Side-chain replacements in a nanobody directed at a metalloprotease

The nanobody covered a largely helical surface of its target, a metalloprotease, where two helices and their adjoining loops presented a mixture of charged and nonpolar side chains. All structures and effects on binding described here were inferred by computation, and none was observed experimentally.

Target sequence: MRIQVSRTGGFAGIARDGEVETSGRADASEWEALAEAAVGASPGGRPAGVPDGFRYRITVGDRTVDCADPRLTEAQRTLISRVLKEGA

Starting nanobody sequence: EVQLLESGGGEVQPGGSLRLSCAASGFTVSDAPMSWYRQAPGKQREWVSTIYRDGTLIYAESVKGRFTISRDNAKNTLYLQMSSLRAEDTAVYYCATKDGDDSLVSQESYKYWGQGTLVTVKP

Predicted structure:
């Protein structure tokens, strides 16, 4: 399973991206369940964001979710943090 | 300071049910992500389920629809309700958590583990 996160916005406007491939990982099951929860927990509207806040696009397989600070679910926040830290 | 103690394991027939408990001290169970892991004899430890602070639940595919993770803040206890048990569910079950403000949730990030409780599903 390919998991991609792009982050834009923030005070400096610097984009960051990360990508993780779960195939062959010992922790693949946990990564995949976290990713499914992150894209399935969409609040049902486009996020408005806040001034100087980050905006995120999460892509899991064919599915894409846009979300933004401060309205991230814990699954979204956790996935974003892991992908940008480990996949960068 | 942080301690976790599992209980509720035992022998059960295939198709049976058990509820595991993980009594926590040194923190409030709703203030950190908490997980269940299991380890069968001679196998690597595998992730079973996680409950996040906001109440989001995730499960391994092998247990989805059969296991339910929950918590009780008044008793400061994490639970795993297991039903439709199979022989391959035989394992020592561990609960785990990390310091309350670390957002990275994975087996490597878990600092505190219980001693485990054995579940045996008879053939």
């Amino acid at each position: 399973m390919r998991i991609q996160v792009s982050r834009t916005g923030g005070f400096a406007g610097i984009a960051r991206d990360g990508e993780v491939e779960t195939s062959g990982r010992a922790d693949a099951s946990e990564w995949e369940a976290l990713a499914e929860a992150a894209v399935g927990a969409s609040p049902g509207g486009r996020p408005a964001g806040v001034p100087d806040g980050f905006r995120y696009r999460i892509t899991v397989g064919d599915r894409t979710v846009d979300c933004a600070d401060p309205r991230l679910t814990e699954a979204q926040r956790t996935l974003i943090s892991r992908v940008l830290k480990e996949g960068a | 300071e942080v301690q976790l103690l599992e209980s509720g394991g035992g022998e059960v027939q295939p198709g049976g049910s058990l509820r595991l408990s993980c009594a926590a001290s040194g923190f409030t169970v709703s203030d950190a992500p908490m997980s269940w892991y299991r380890q069968a004899p001679g196998k690597q430890r595998e992730w079973v389920s996680t409950i996040y602070r906001d109440g989001t639940l995730i499960y391994a595919e092998s247990v989805k629809g059969r296991f339910t993770i929950s918590r009780d803040n008044a008793k400061n206890t994490l639970y795993l309700q297991m039903s439709s048990l199979r022989a391959e569910d035989t394992a020592v079950y561990y609960c785990a958590t990390k310091d309350g403000d670390d957002s990275l949730v994975s087996q490597e990030s878990y600092k505190y583990w219980g001693q485990g409780t054995l579940v045996t599903v008879k053939p």

Numbering ran sequentially along each chain rather than by an antibody scheme. In the starting design, the first lead, framework Y37 hydrogen-bonded to target E30, and framework W47 lay against target S29, E30 and A33. The CDR2 loop met target A33, L34, E74 and T78, while CDR3 reached target R82. Each candidate was made from the current lead and compared with it.

The first candidate combined S to Y at position 103 with S to G at position 106, both in CDR3. S103 had grazed target T78 and S81, and S106 target E30. Predicted binding was stronger, and both replacements were kept. Y103 rested on target R77 and S81, and the G106 backbone hydrogen-bonded to target E30. Binder V105 and Y110 also gained contacts with E30. Glycine may have let the loop settle while tyrosine added surface, but their contributions were not separated.

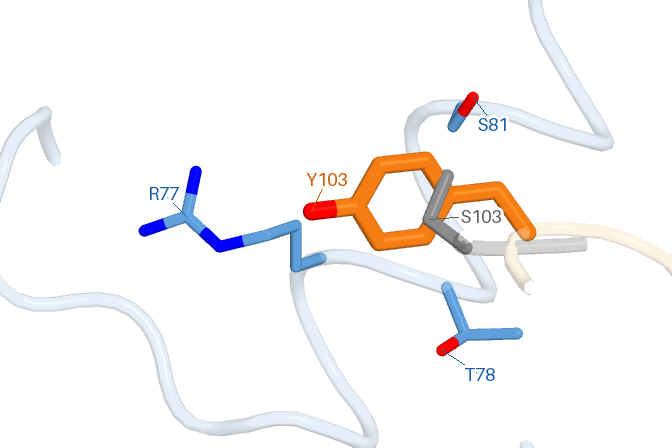
S to Y at position 103, with the old side chain in gray, the new in orange, and target R77, T78 and S81 in blue. Here and below, any dashes link polar atoms that lie close in one sampled model; a bond that most other predictions lack is treated as absent in the text.

Next came T to K at position 50, a CDR2 site in marginal contact with target E30. This strengthened predicted binding and gave a new lead. K50 formed a salt bridge with E30, suggesting that lysine supplied the reach and positive charge that threonine lacked.

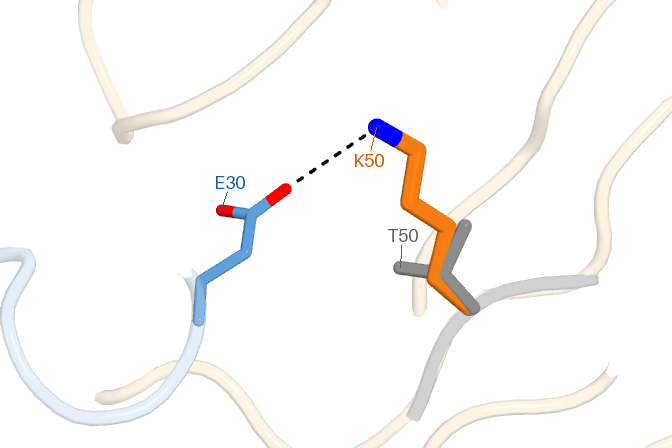
T to K at position 50, beside target E30.

Y to D at position 52 was paired with S to R at position 109. In CDR2, Y52 had lain against target L34 and E74, while S109 in CDR3 skimmed target R82. Predicted binding was far weaker. No reliable arrangement of the complex emerged, although each new charge might have been repelled by a like charge on the target.

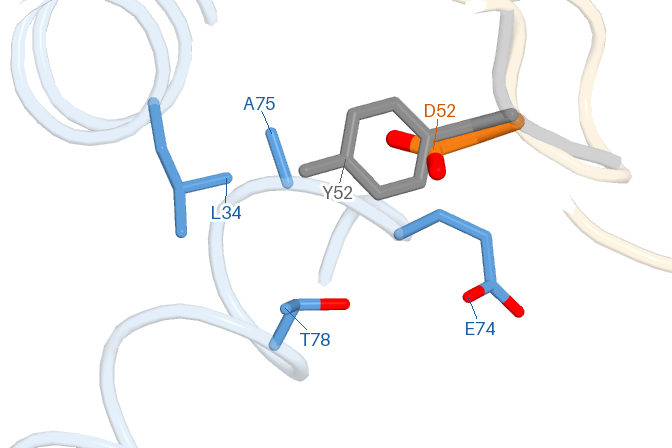
Y to D at position 52, with target L34, E74, A75 and T78.

Another candidate carried K to S at position 98 and L to P at position 104, both in CDR3. K98 had no consistent target contact, and L104 only brushed target E30 and T78. With stronger predicted binding, this became the current lead. S98 likewise lacked a steady partner, and P104 lightly touched target E30, T78 and R82, while binder Y110 gained packing against E30. Proline may have stiffened the loop favorably, but the contacts did not identify the responsible replacement.

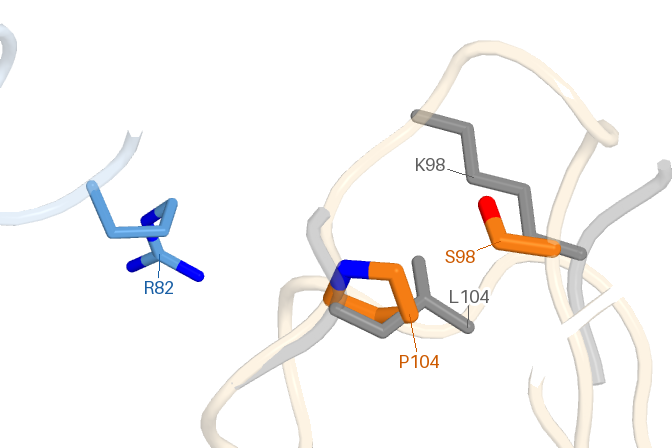
L to P at position 104 and K to S at position 98, with target R82.

Y to T at position 52 was tested alongside Y to W at position 59. Y52 had covered target L34, E74 and T78, whereas Y59 scarcely reached target A33. The pair weakened predicted binding and was dropped. T52 retained only E74, and W59 remained peripheral, so the lost ring was a plausible cause.

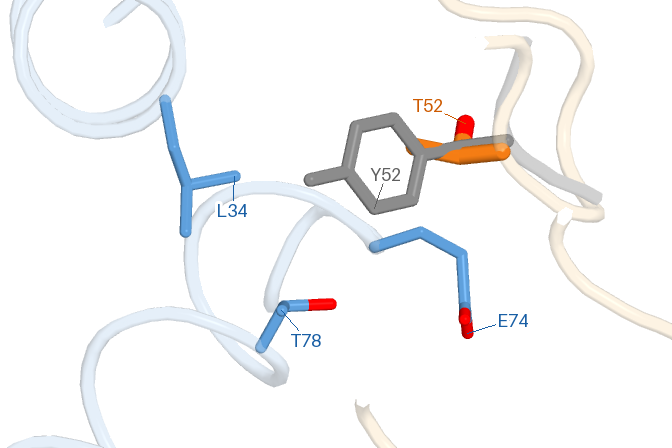
Y to T at position 52, with target L34, E74 and T78.

The following candidate joined D to R at position 54 with V to E at position 105. D54 had hydrogen-bonded to the backbone of target E74, and V105 had nestled among target E30, W31 and R82. Predicted binding became much weaker, and the nanobody could not be placed with confidence. A glutamate beside target E30 was probably unfavorable, though losing the aspartate's hydrogen bond may also have mattered.

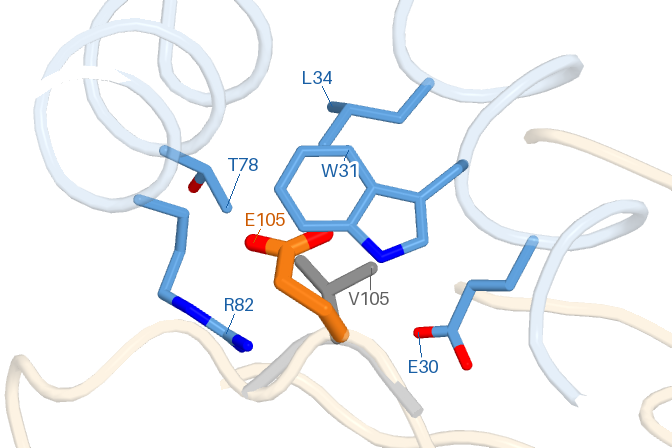
V to E at position 105, overlaid on the lead's pose, with target E30, W31 and R82.

V to T at position 105 was then combined with G to R at position 106. Besides its packing, V105 had made a backbone hydrogen bond with target R82, as G106 had with target E30. The result was far weaker predicted binding. T105 held R82 but lost target E30 and W31. R106 formed a salt bridge with target E86, yet approached the positive target residues R25 and R82. The loop had apparently shifted away from E30.

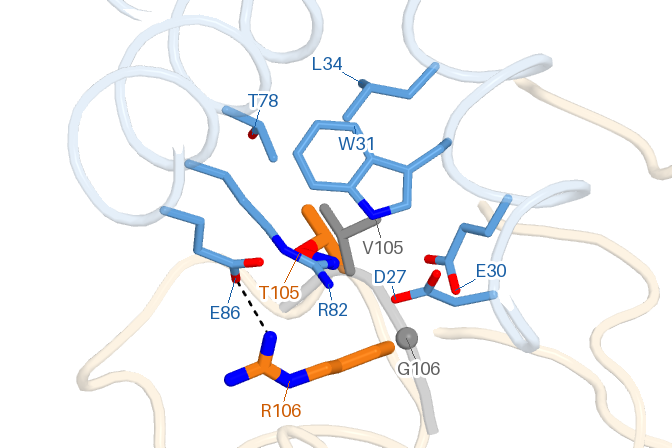
V to T at position 105 and G to R at position 106, with target D27, E30, W31, R82 and E86.

In CDR2, R to F at position 53 accompanied T to W at position 56. R53 had formed a salt bridge with target E74, and T56 had grazed target A37. Predicted binding was much weaker, with no dependable model of the complex. The missing charge or the added bulk could have been responsible.

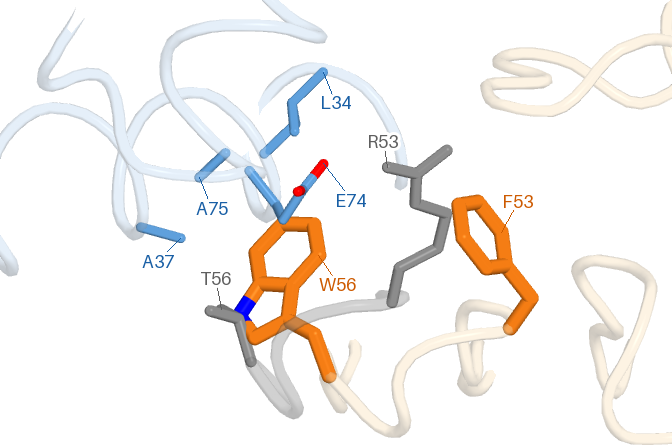
T to W at position 56 and R to F at position 53, with target L34, A37, E74 and A75.

Y to W at position 103 came with G to P at position 106. Y103 had spanned target R77, T78, S81 and R82, while G106 bonded to target E30. This candidate was predicted to bind far more weakly. W103 packed only against R82, and P106 just reached target D27. Proline lacks an amide hydrogen and restricts the backbone, which may have disrupted the approach to E30, although the larger ring could have contributed.

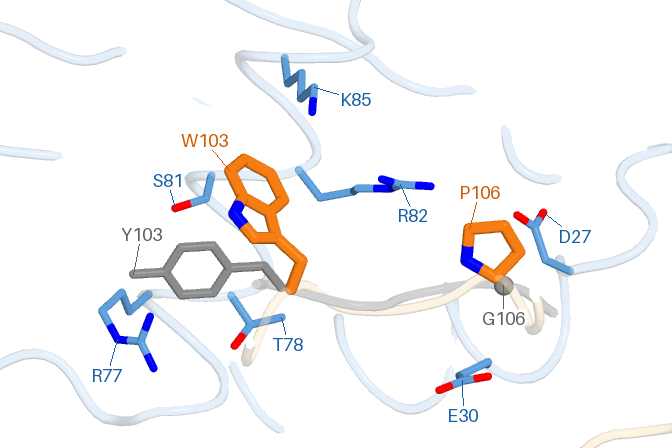
Y to W at position 103 and G to P at position 106, with target D27, E30, R77, T78, S81 and R82.

A further candidate had I to V at position 58 and G to H at position 106. I58, in CDR2, had sat against target A33 and L34, and G106 had bonded to target E30. Predicted binding weakened sharply. V58 kept only A33, while H106 exchanged E30 for target D27 and R82. As with serine, arginine and proline at position 106, the backbone bond to E30 was absent, suggesting that any side chain there hindered it.

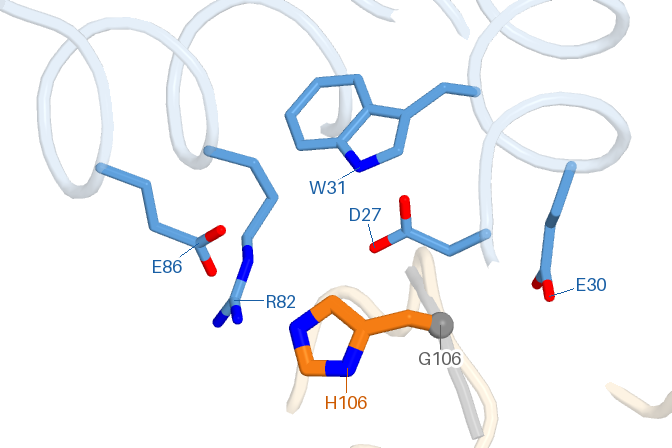
G to H at position 106, with target D27, E30 and R82.

Y to P at position 52 was examined alone, removing the aromatic ring that lay across target L34, E74 and T78. Far weaker predicted binding followed, without a credible bound arrangement. Proline probably sacrificed that packing and may have distorted CDR2.

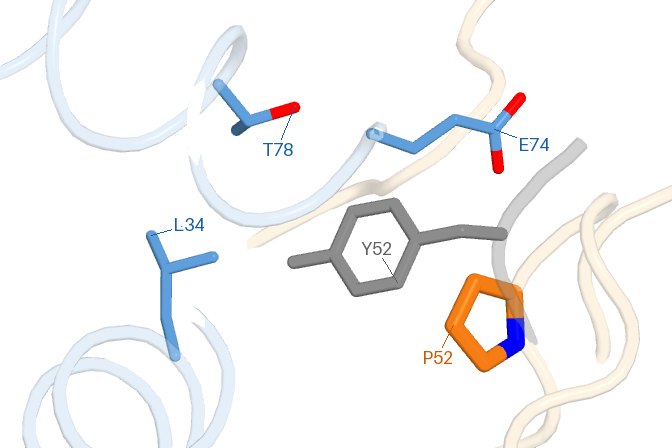
Y to P at position 52, with target L34, E74 and T78.

D to G at position 54 and I to W at position 58 altered residues that had contacted target E74 and target A33 and L34, respectively. Predicted binding was far weaker, and the nanobody's placement was uncertain. Glycine may have loosened the loop, or tryptophan may have crowded the helix.

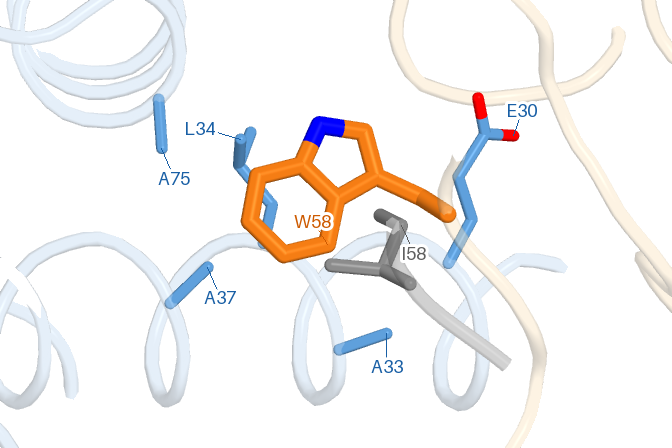
I to W at position 58, with target E30, A33, L34 and A37.

Y to F at position 52 removed only the hydroxyl from the ring covering target L34, E74 and T78. Predicted binding was essentially unchanged, and the current lead kept tyrosine. F52 preserved those contacts and added target A75, implying that the ring mattered more than its hydroxyl.

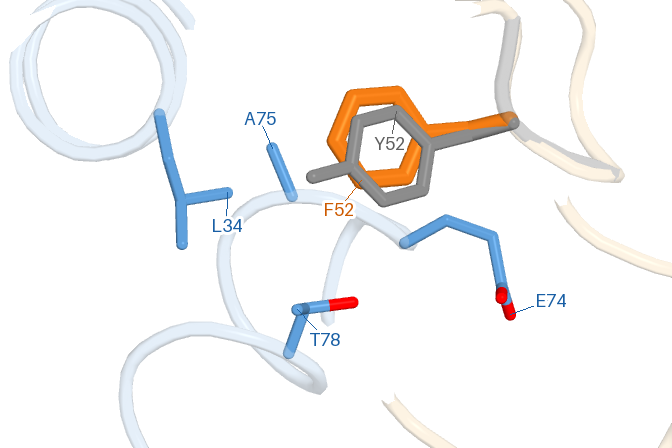
Y to F at position 52, with target L34, E74, A75 and T78.

I to W at position 58 was also paired with G to R at position 106. The isoleucine had rested on target A33 and L34, and the glycine had bonded to target E30. Together the replacements made predicted binding much weaker and left no trustworthy structure. Excess bulk was plausible at either site, but neither replacement was tested alone.

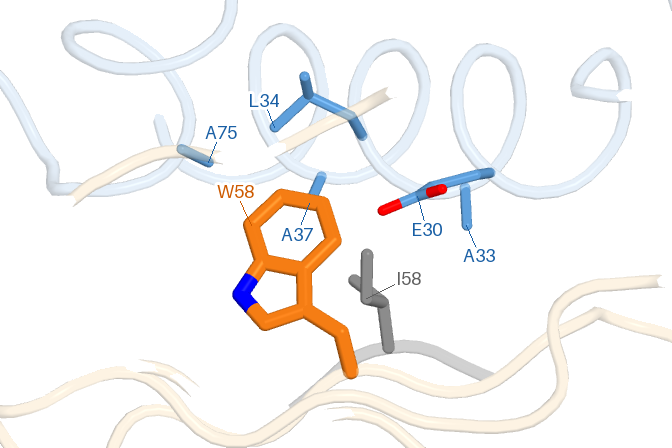
I to W at position 58, near target A33, L34, A37 and A75.

Y to R at position 52 put a positive charge where the ring had met target L34, E74 and T78. Binding was predicted to be far weaker, and no convincing complex was obtained. Despite the acidic E74 nearby, a flexible, charged side chain apparently could not substitute for aromatic packing.

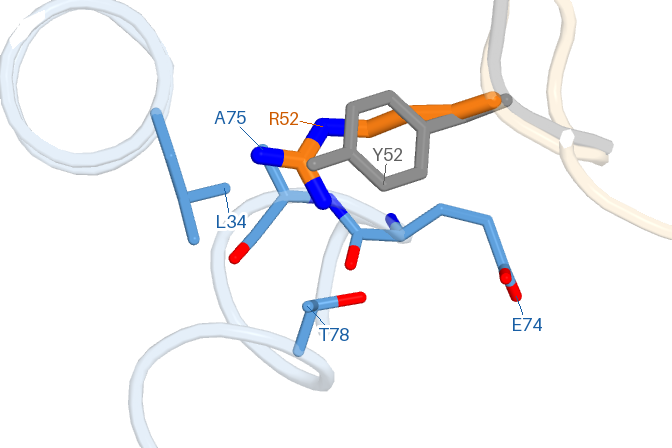
Y to R at position 52, overlaid on the lead's pose, with target L34, E74, A75 and T78.

Y to L at position 103 replaced the ring lying along target R77, T78, S81 and R82. Predicted binding stayed about the same, so the current lead stood. L103 packed only against T78 but kept the backbone hydrogen bond with R82, which suggested that the ring's broader coverage was dispensable.

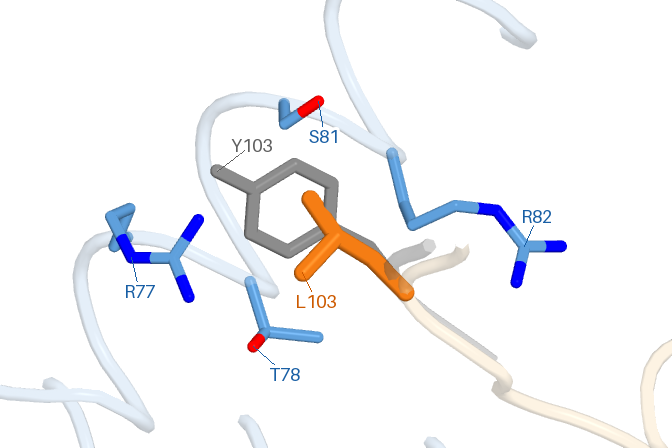
Y to L at position 103, with target R77, T78, S81 and R82.

The best design overall was the fourth candidate, which carried K50, S98, Y103, P104 and G106. Its interface was modelled with confidence, and its predicted binding was far stronger than that of the starting design.

Final nanobody sequence: EVQLLESGGGEVQPGGSLRLSCAASGFTVSDAPMSWYRQAPGKQREWVSKIYRDGTLIYAESVKGRFTISRDNAKNTLYLQMSSLRAEDTAVYYCATSDGDDYPVGQESYKYWGQGTLVTVKP

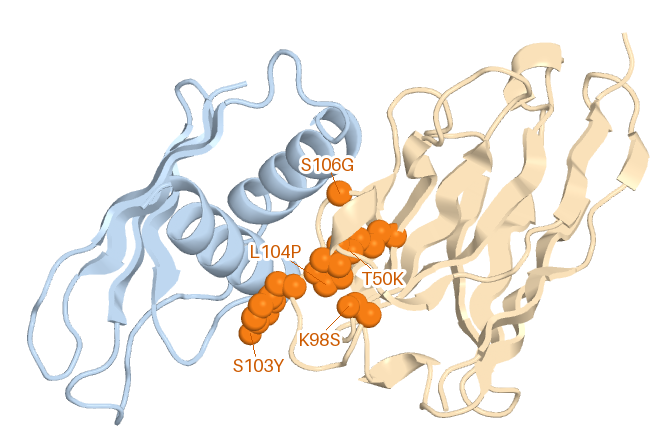
The whole final complex, with the target in pale blue, the binder in pale orange and side chains that differ from the start as orange spheres.

Taken together, the predictions favored a binder that surrounded target E30 with a salt bridge from K50 and hydrogen bonds from Y37, Y110 and the G106 backbone. They also favored an aromatic ring, tyrosine or phenylalanine, at binder position 52 to bridge the two helices, whereas position 103 accepted tyrosine or leucine. Paired replacements gave less direct support for binder S98 and P104, for aliphatic I58 and V105 against target L34 and W31 respectively, and for keeping binder R53 and D54 beside target E74. The predictions argued against small, charged or proline residues at position 52 and, with the same caveat about pairing, against polar residues at 105, tryptophan at 58 and any of the side chains tried in place of glycine at 106.